The target is a DUF2293 domain-containing protein from Brucellaceae.

Target sequence: MAVSAKRRKDIAQALTLLAPRMPFYDAEQIREAASAPHMRALTAQNAVRLAALAYIRHIYTDYDKLRDEGLDKDSALYWINDQVIEILNQWSATKLMSDSDHSIIP

Starting minibinder: SSEPRLYSVSAMLYGDDGRPPEVVRLELRGSDEEIQVVAAREALRQFPGRIDVEPAEVTAKRDGDDHSVQLVGLDIVLAIVIERIQ

Every structure and outcome here is computed by a structural model, so the effects are plausible predictions that no measurement has confirmed.

## Trial 1: Y14S+A79G

In the starting design, our first reference, Y14 lies on binder strand 1, hydrogen-bonds to the backbone of target H38 and packs against target H38, M39, A41 and L42. Binder A79, on strand 5, grazes target A41 and L42. Is Y14S+A79G neutral for predicted binding?

No, it is highly detrimental, and the model cannot place the binder reliably. Both swaps shrink side chains facing the same patch. Losing the tyrosine probably matters most, though the pair cannot be separated here.

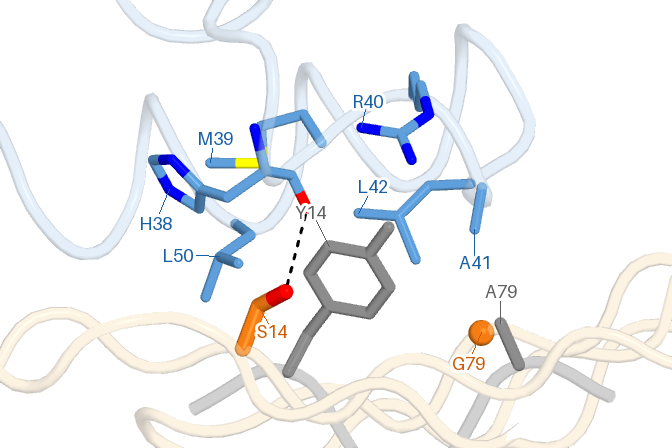
Y14S+A79G beside target H38, M39, A41 and L42, with old side chains in gray, new ones in orange and target residues in blue. Here and below, any dashes link polar atoms that lie close in one sampled model; a bond that most other predictions lack is treated as absent in the text.

## Trial 2: P20L

P20, in a binder loop, rests against target H38. What is the verdict on P20L: tighter, looser or the same predicted binding?

About the same, so the reference keeps proline. Leucine also rests against H38, suggesting that either nonpolar side chain can supply this contact.

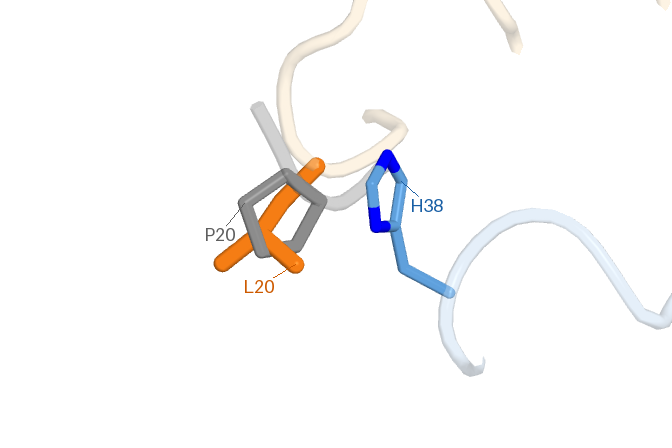
P20L next to target H38.

## Trial 3: M12F+R19K

Binder M12, on strand 1, packs against target A41, while R19 in the loop only brushes target H38. How does M12F+R19K fare against the reference?

It fares better in the prediction and becomes the new reference. F12 and K19 keep their predecessors' contacts, and binder A79 now settles against target A41 too. A flat, rigid ring may enclose that small alanine better than flexible methionine does, but neither swap is tested alone.

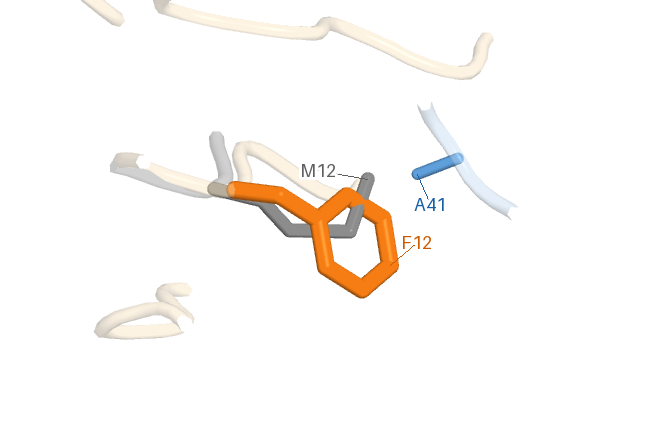
M12F next to target A41.

## Trial 4: F12D+P55A

Binder F12 covers target A41, whereas P55 sits in a loop with no lasting target contact. How would you characterise the effect of F12D+P55A?

Very unfavourable: predicted binding suffers greatly. D12 hardly reaches A41, and A55 stays clear of the target. New hydrogen bonds from the backbone of binder G73 and L74 to target R49 do not compensate. A short, charged side chain is probably poor cover for A41, although losing the proline may also contribute.

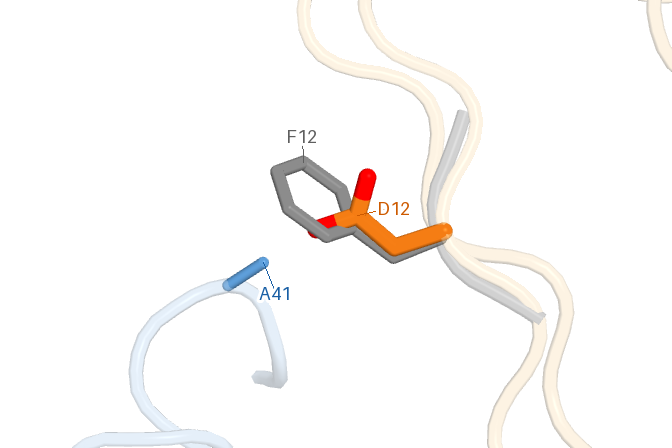
F12D next to target A41.

## Trial 5: P21E

P21, another proline in the binder's loop, leans on target H38. Could you check whether P21E gives the target a stronger partner?

No, a far weaker one is predicted, with no dependable pose. Glutamate replaces a compact ring with a flexible, charged chain. Proline may be needed both to touch H38 and to hold the loop's shape.

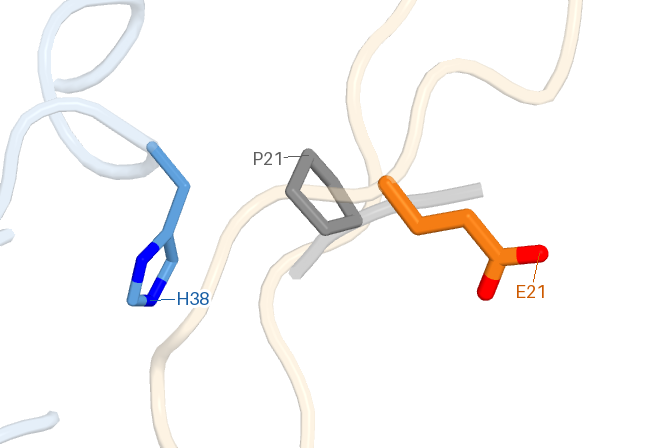
P21E near target H38, with the variant laid onto the earlier design's pose.

## Trial 6: F12K

The reference still has F12 against target A41. Is F12K a neutral change as far as binding goes?

No, it is predicted to be very damaging, and no convincing complex forms in the model. Taken with the aspartate variant, this suggests that charge of either sign is unwelcome beside the methyl group of A41.

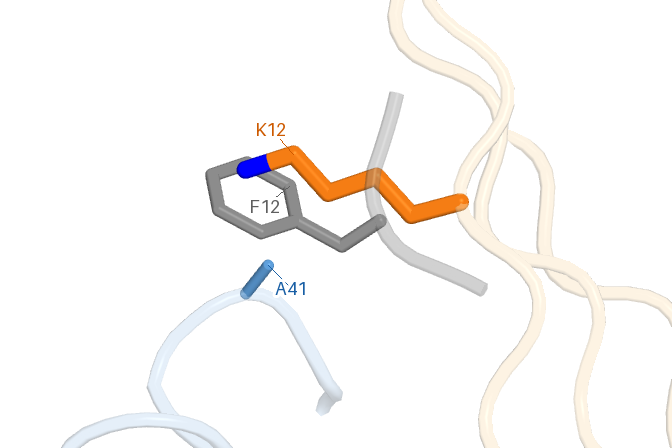
F12K next to target A41.

## Trial 7: F12W+V81W

Target A41 is covered by binder F12 and only lightly touched by binder V81, on strand 5. Does F12W+V81W make modelled binding tighter, looser or the same?

Looser. W12 packs against target R40 and A41, and W81 both touches A41 and hydrogen-bonds to its backbone, but binder P20 loses target H38. Together the bulky rings may crowd the patch and displace the loop, so added contacts need not mean a better fit.

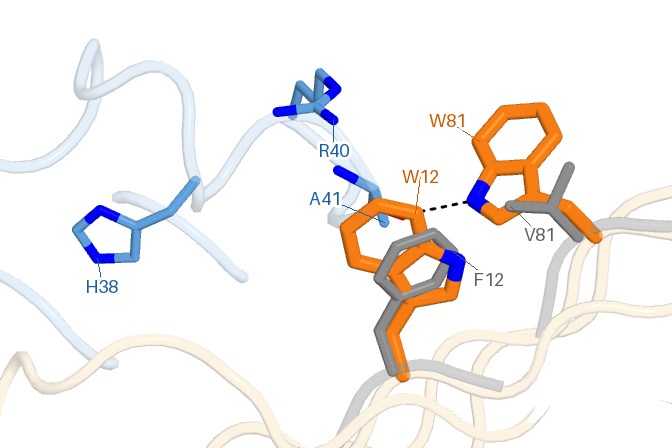
F12W+V81W with target H38, R40 and A41.

## Trial 8: Q70L

Q70, on binder strand 4, hydrogen-bonds to the backbone of target A41 and T43 and to target N46, while packing against L42 and T43. How does Q70L compare with the reference?

Far worse in the model, which finds no trustworthy pose. Leucine has roughly the right bulk but cannot form side-chain hydrogen bonds, so it probably leaves the target's polar groups without a partner.

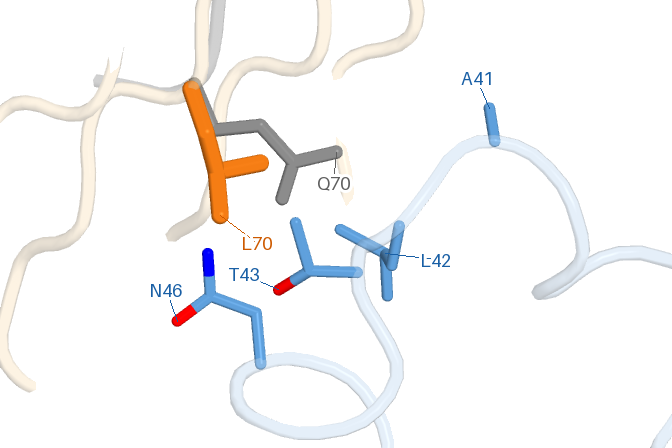
Q70L near target A41, L42, T43 and N46, with the variant laid onto the earlier design's pose.

## Trial 9: Q70E

The amide of binder Q70 links the target's A41 and T43 backbone with N46. What effect does the similarly shaped Q70E have on predicted binding?

An unfavourable one. E70 still hydrogen-bonds to target T43 and N46, and the backbone of binder G73 picks up target R49, but the bond to A41 and the packing on L42 disappear. Glutamine can both donate and accept hydrogen bonds, whereas charged glutamate only accepts, which likely explains why it does just part of the job.

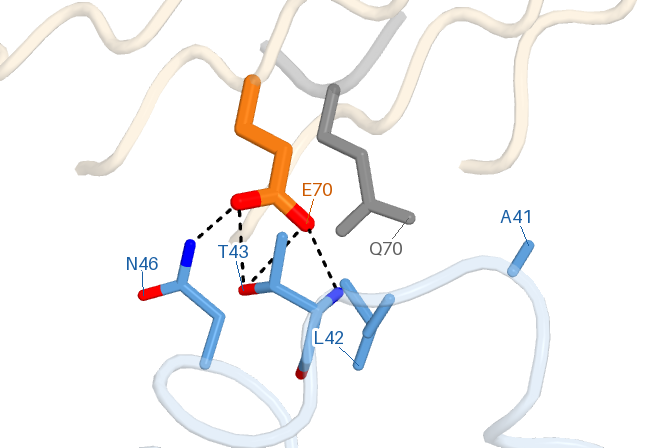
Q70E with target A41, L42, T43 and N46.

## Trial 10: K19T+Q70M

Binder K19 skims target H38, and Q70 holds its polar network around target T43. Would K19T+Q70M give the target a stronger partner?

No, the prediction is for a much weaker one, without a settled pose. Methionine, like leucine, lacks the amide, making Q70M the likelier cause, though a share for K19T cannot be excluded.

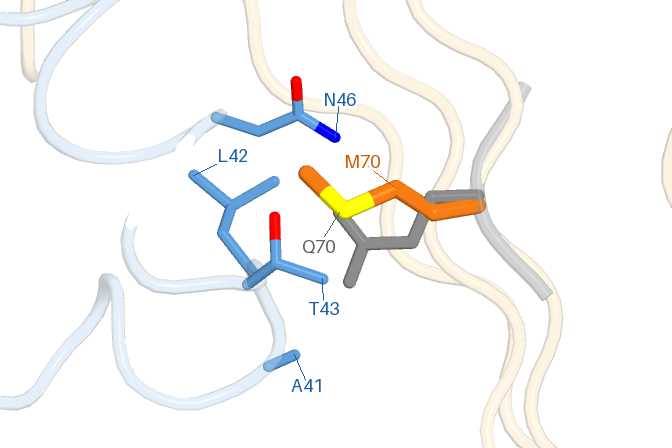
Q70M near target A41, L42, T43 and N46, with the variant laid onto the earlier design's pose.

## Trial 11: Y14F

Binder Y14 lays its ring across target H38, M39, A41 and L42 and hydrogen-bonds to the H38 backbone. Is Y14F, which removes only the hydroxyl, neutral?

No, it is severely detrimental to predicted binding. F14 packs against all the same residues, but the hydrogen bond is gone. The hydroxyl therefore seems to anchor the ring to the target's loop, a role that serine in the first trial is probably too short to fill.

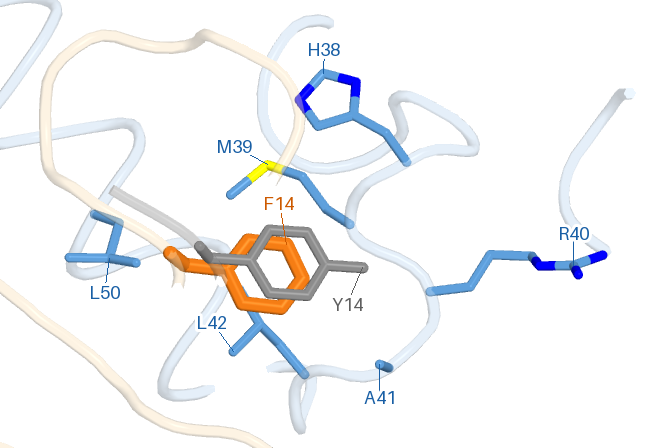
Y14F with target H38, M39, A41 and L42.

## Trial 12: A79R

The small binder residue A79 sits against target A41. What is your verdict on A79R: tighter, looser or unchanged?

Looser, according to the model. R79 touches target A41 and L42, and the binder shifts, bringing its V37, L44 and A56 against target I104, I105 and M97, respectively. Meanwhile binder F12 and Y14 lose A41, and Y14 loses its bond to target H38. The long side chain seems to push more valuable contacts apart.

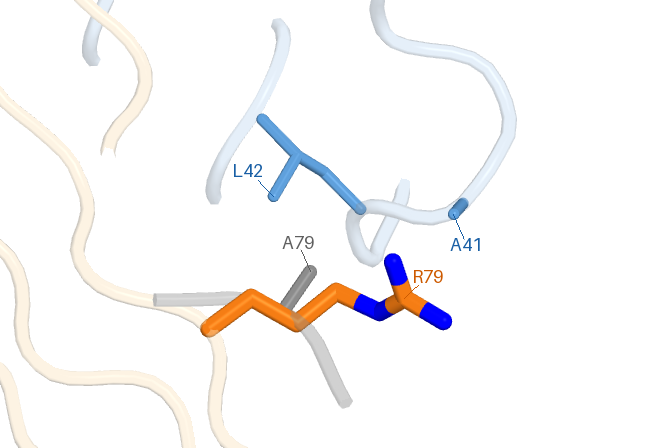
A79R with target A41 and L42.

## Trial 13: P21M

Binder P21 remains in contact with target H38. How does the P21M variant fare against the reference?

It is predicted to fare much worse, and its placement is uncertain. Since nonpolar methionine does as badly as glutamate, charge alone is an unlikely explanation. The shared loss is proline's ring and its restraint on the backbone, which appear to matter more here than at position 20.

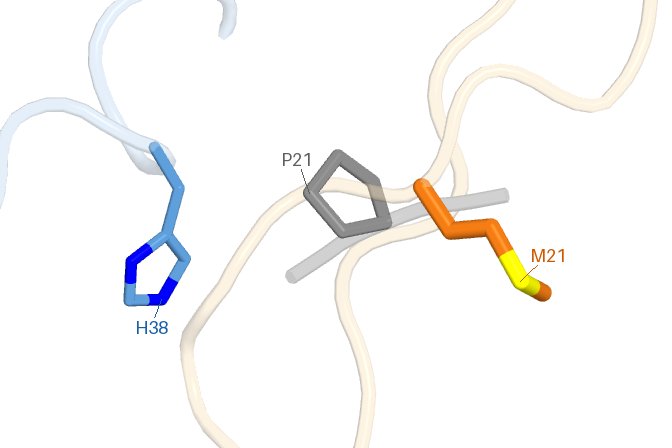
P21M near target H38, with the variant laid onto the earlier design's pose.

## Trial 14: Q70H

Binder Q70 reaches target A41, L42, T43 and N46. How would you describe the effect of Q70H on binding?

Strongly unfavourable in the prediction, with no reliable docking. Histidine can donate and accept hydrogen bonds, but its rigid ring probably cannot put those groups where glutamine does. Polarity alone does not seem to suffice.

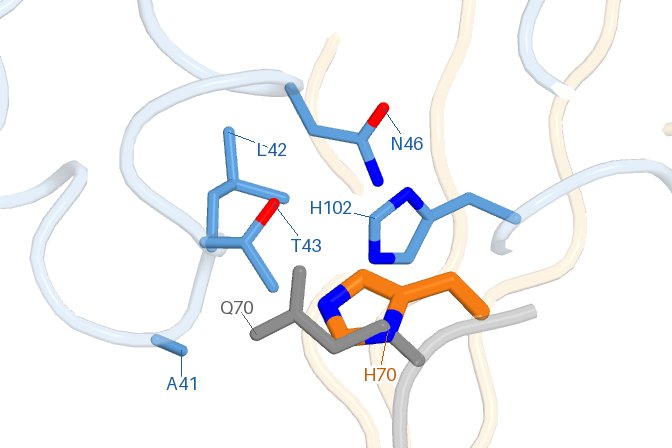
Q70H with target A41, L42, T43, N46 and H102.

## Trial 15: D75P

Binder loop residue D75 forms a salt bridge with target R57 in the starting design, but in the reference it merely grazes target L77. Does D75P offer the target a stronger partner?

Yes, a stronger one is predicted, and it becomes the reference. P75 itself only brushes target L50, but the pose shifts and neighbouring binder L74 now packs against target R49, L53 and M97. The benefit looks indirect: proline may shape the loop so that leucine meets this largely nonpolar helical surface.

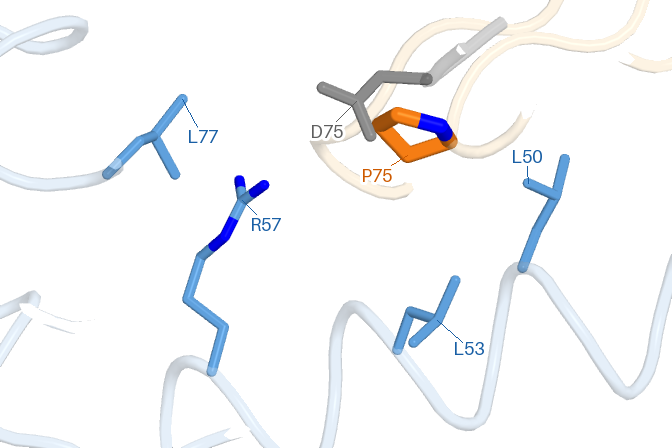
D75P with target L50, L53, R57 and L77.

## Trial 16: A79L

Binder A79 still nestles against target A41. Is A79L neutral for modelled binding?

No, it is very harmful. L79 contacts target A41 and L42, but binder F12 and Y14 come away from A41, and binder Q70 stops packing against target T43. Leucine and arginine disrupt the same patch despite their different chemistry, which points to size as the problem.

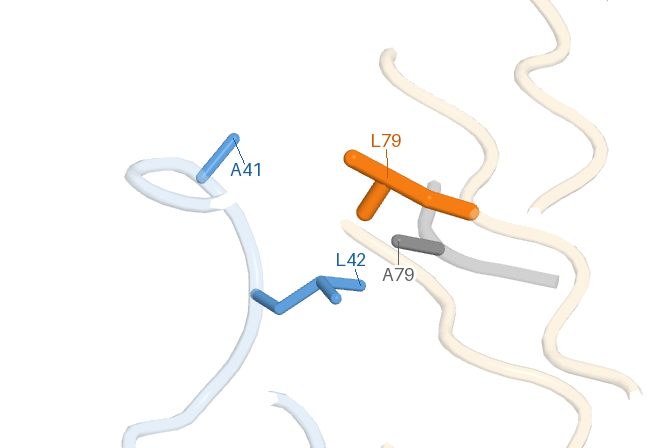
A79L with target A41 and L42.

## Trial 17: T59Q

T59, on binder strand 3, makes no consistent contact with the target. Is predicted binding tighter, looser or the same with T59Q?

Tighter, and the swap is carried into the reference. Q59 hydrogen-bonds to target N46, which binder Q70 also engages. Glutamine's extra length probably bridges a gap that threonine cannot, extending the polar network.

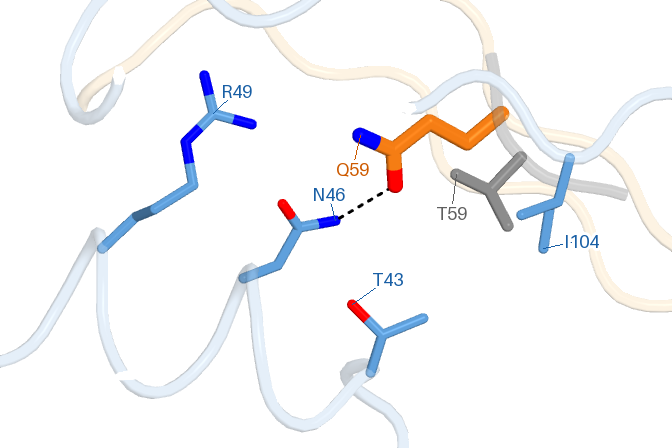
T59Q with target T43, N46, R49 and I104.

## Trial 18: E57D+V77L

Binder E57, on strand 3, forms a salt bridge with target R49, rests on target D99 and hydrogen-bonds to its backbone. Binder V77, on strand 5, packs against target L42 and L50. How does E57D+V77L fare?

Worse than the reference, by prediction. D57 loses those partners and only skims target S100 and H102, while binder L77 keeps target L42 but trades L50 for N46. Binder Y14 also loses a bond to the target's A41 backbone, and binder L74 leaves target L53. Aspartate may be too short and leucine too large, but their effects are not separated.

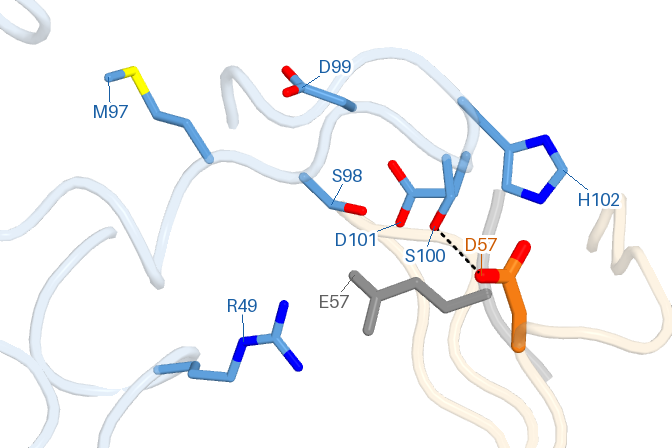
E57D with target R49, D99, S100 and H102.

## Trial 19: Q59R

Binder Q59 hydrogen-bonds to target N46. What does Q59R do to computed binding?

Binding suffers in the model. R59 lies against target P106 instead, the pose shifts, and binder E57 and L74 lose their hold on target R49 and L53, respectively. Arginine may be too long for the N46 site, and its charge may sit badly near target R49.

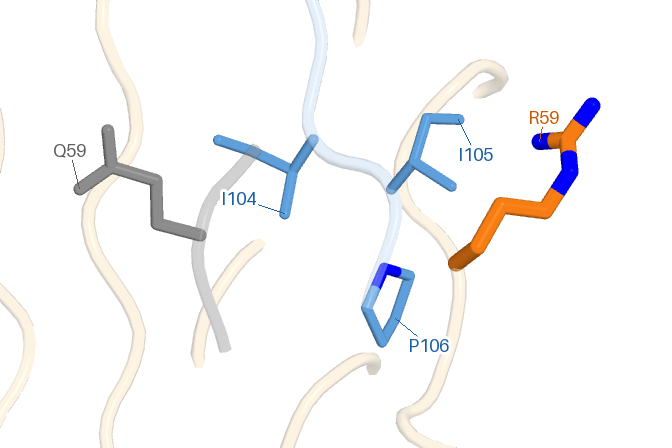
Q59R with target I104, I105 and P106, with the old binder laid onto the new pose.

## What this target wants

The best design is the one from trial 17, carrying M12F+R19K+T59Q+D75P. It is predicted to bind far better than the starting design, with a confidently modelled interface.

Final sequence: SSEPRLYSVSAFLYGDDGKPPEVVRLELRGSDEEIQVVAAREALRQFPGRIDVEPAEVQAKRDGDDHSVQLVGLPIVLAIVIERIQ

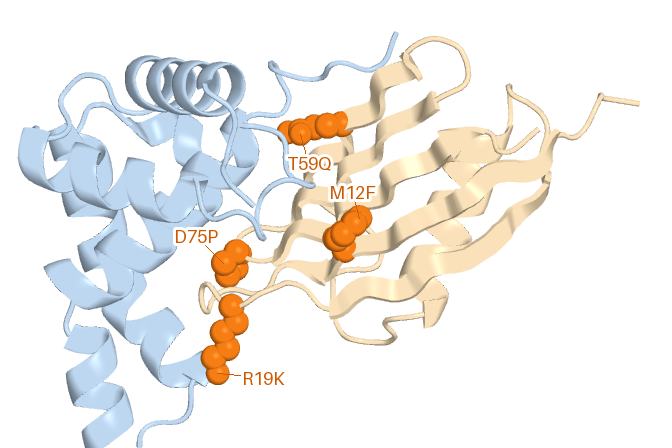
The whole final complex, with the target in pale blue, the binder in pale orange and side chains that differ from the start as orange spheres.

The predictions favor a close fit around the target's loop from H38 to T43. Binder Y14 supplies both a packing ring and a hydroxyl for the target backbone, while Q70 needs its amide to connect that backbone with target N46. Around target A41, they favor a moderately sized nonpolar residue such as phenylalanine at binder position 12, with a small alanine at 79. Against target H38, proline is preferred at binder position 21, whereas 20 also accepts leucine.

Along the target's helices, the model favors binder Q59 reaching N46 and P75 helping L74 lie against R49, L50, L53 and M97. Binder E57 pairs with target R49 and V77 covers target L42 and L50, though these are only tested together. Binder D16 forms salt bridges with target R57 and K73, but is never varied.

The predictions argue against charge at binder position 12, paired tryptophans at 12 and 81, bulk at 79 and arginine at 59. Above all, they favor keeping Y14, P21 and Q70, where even close substitutes for the tyrosine and glutamine weaken modelled binding.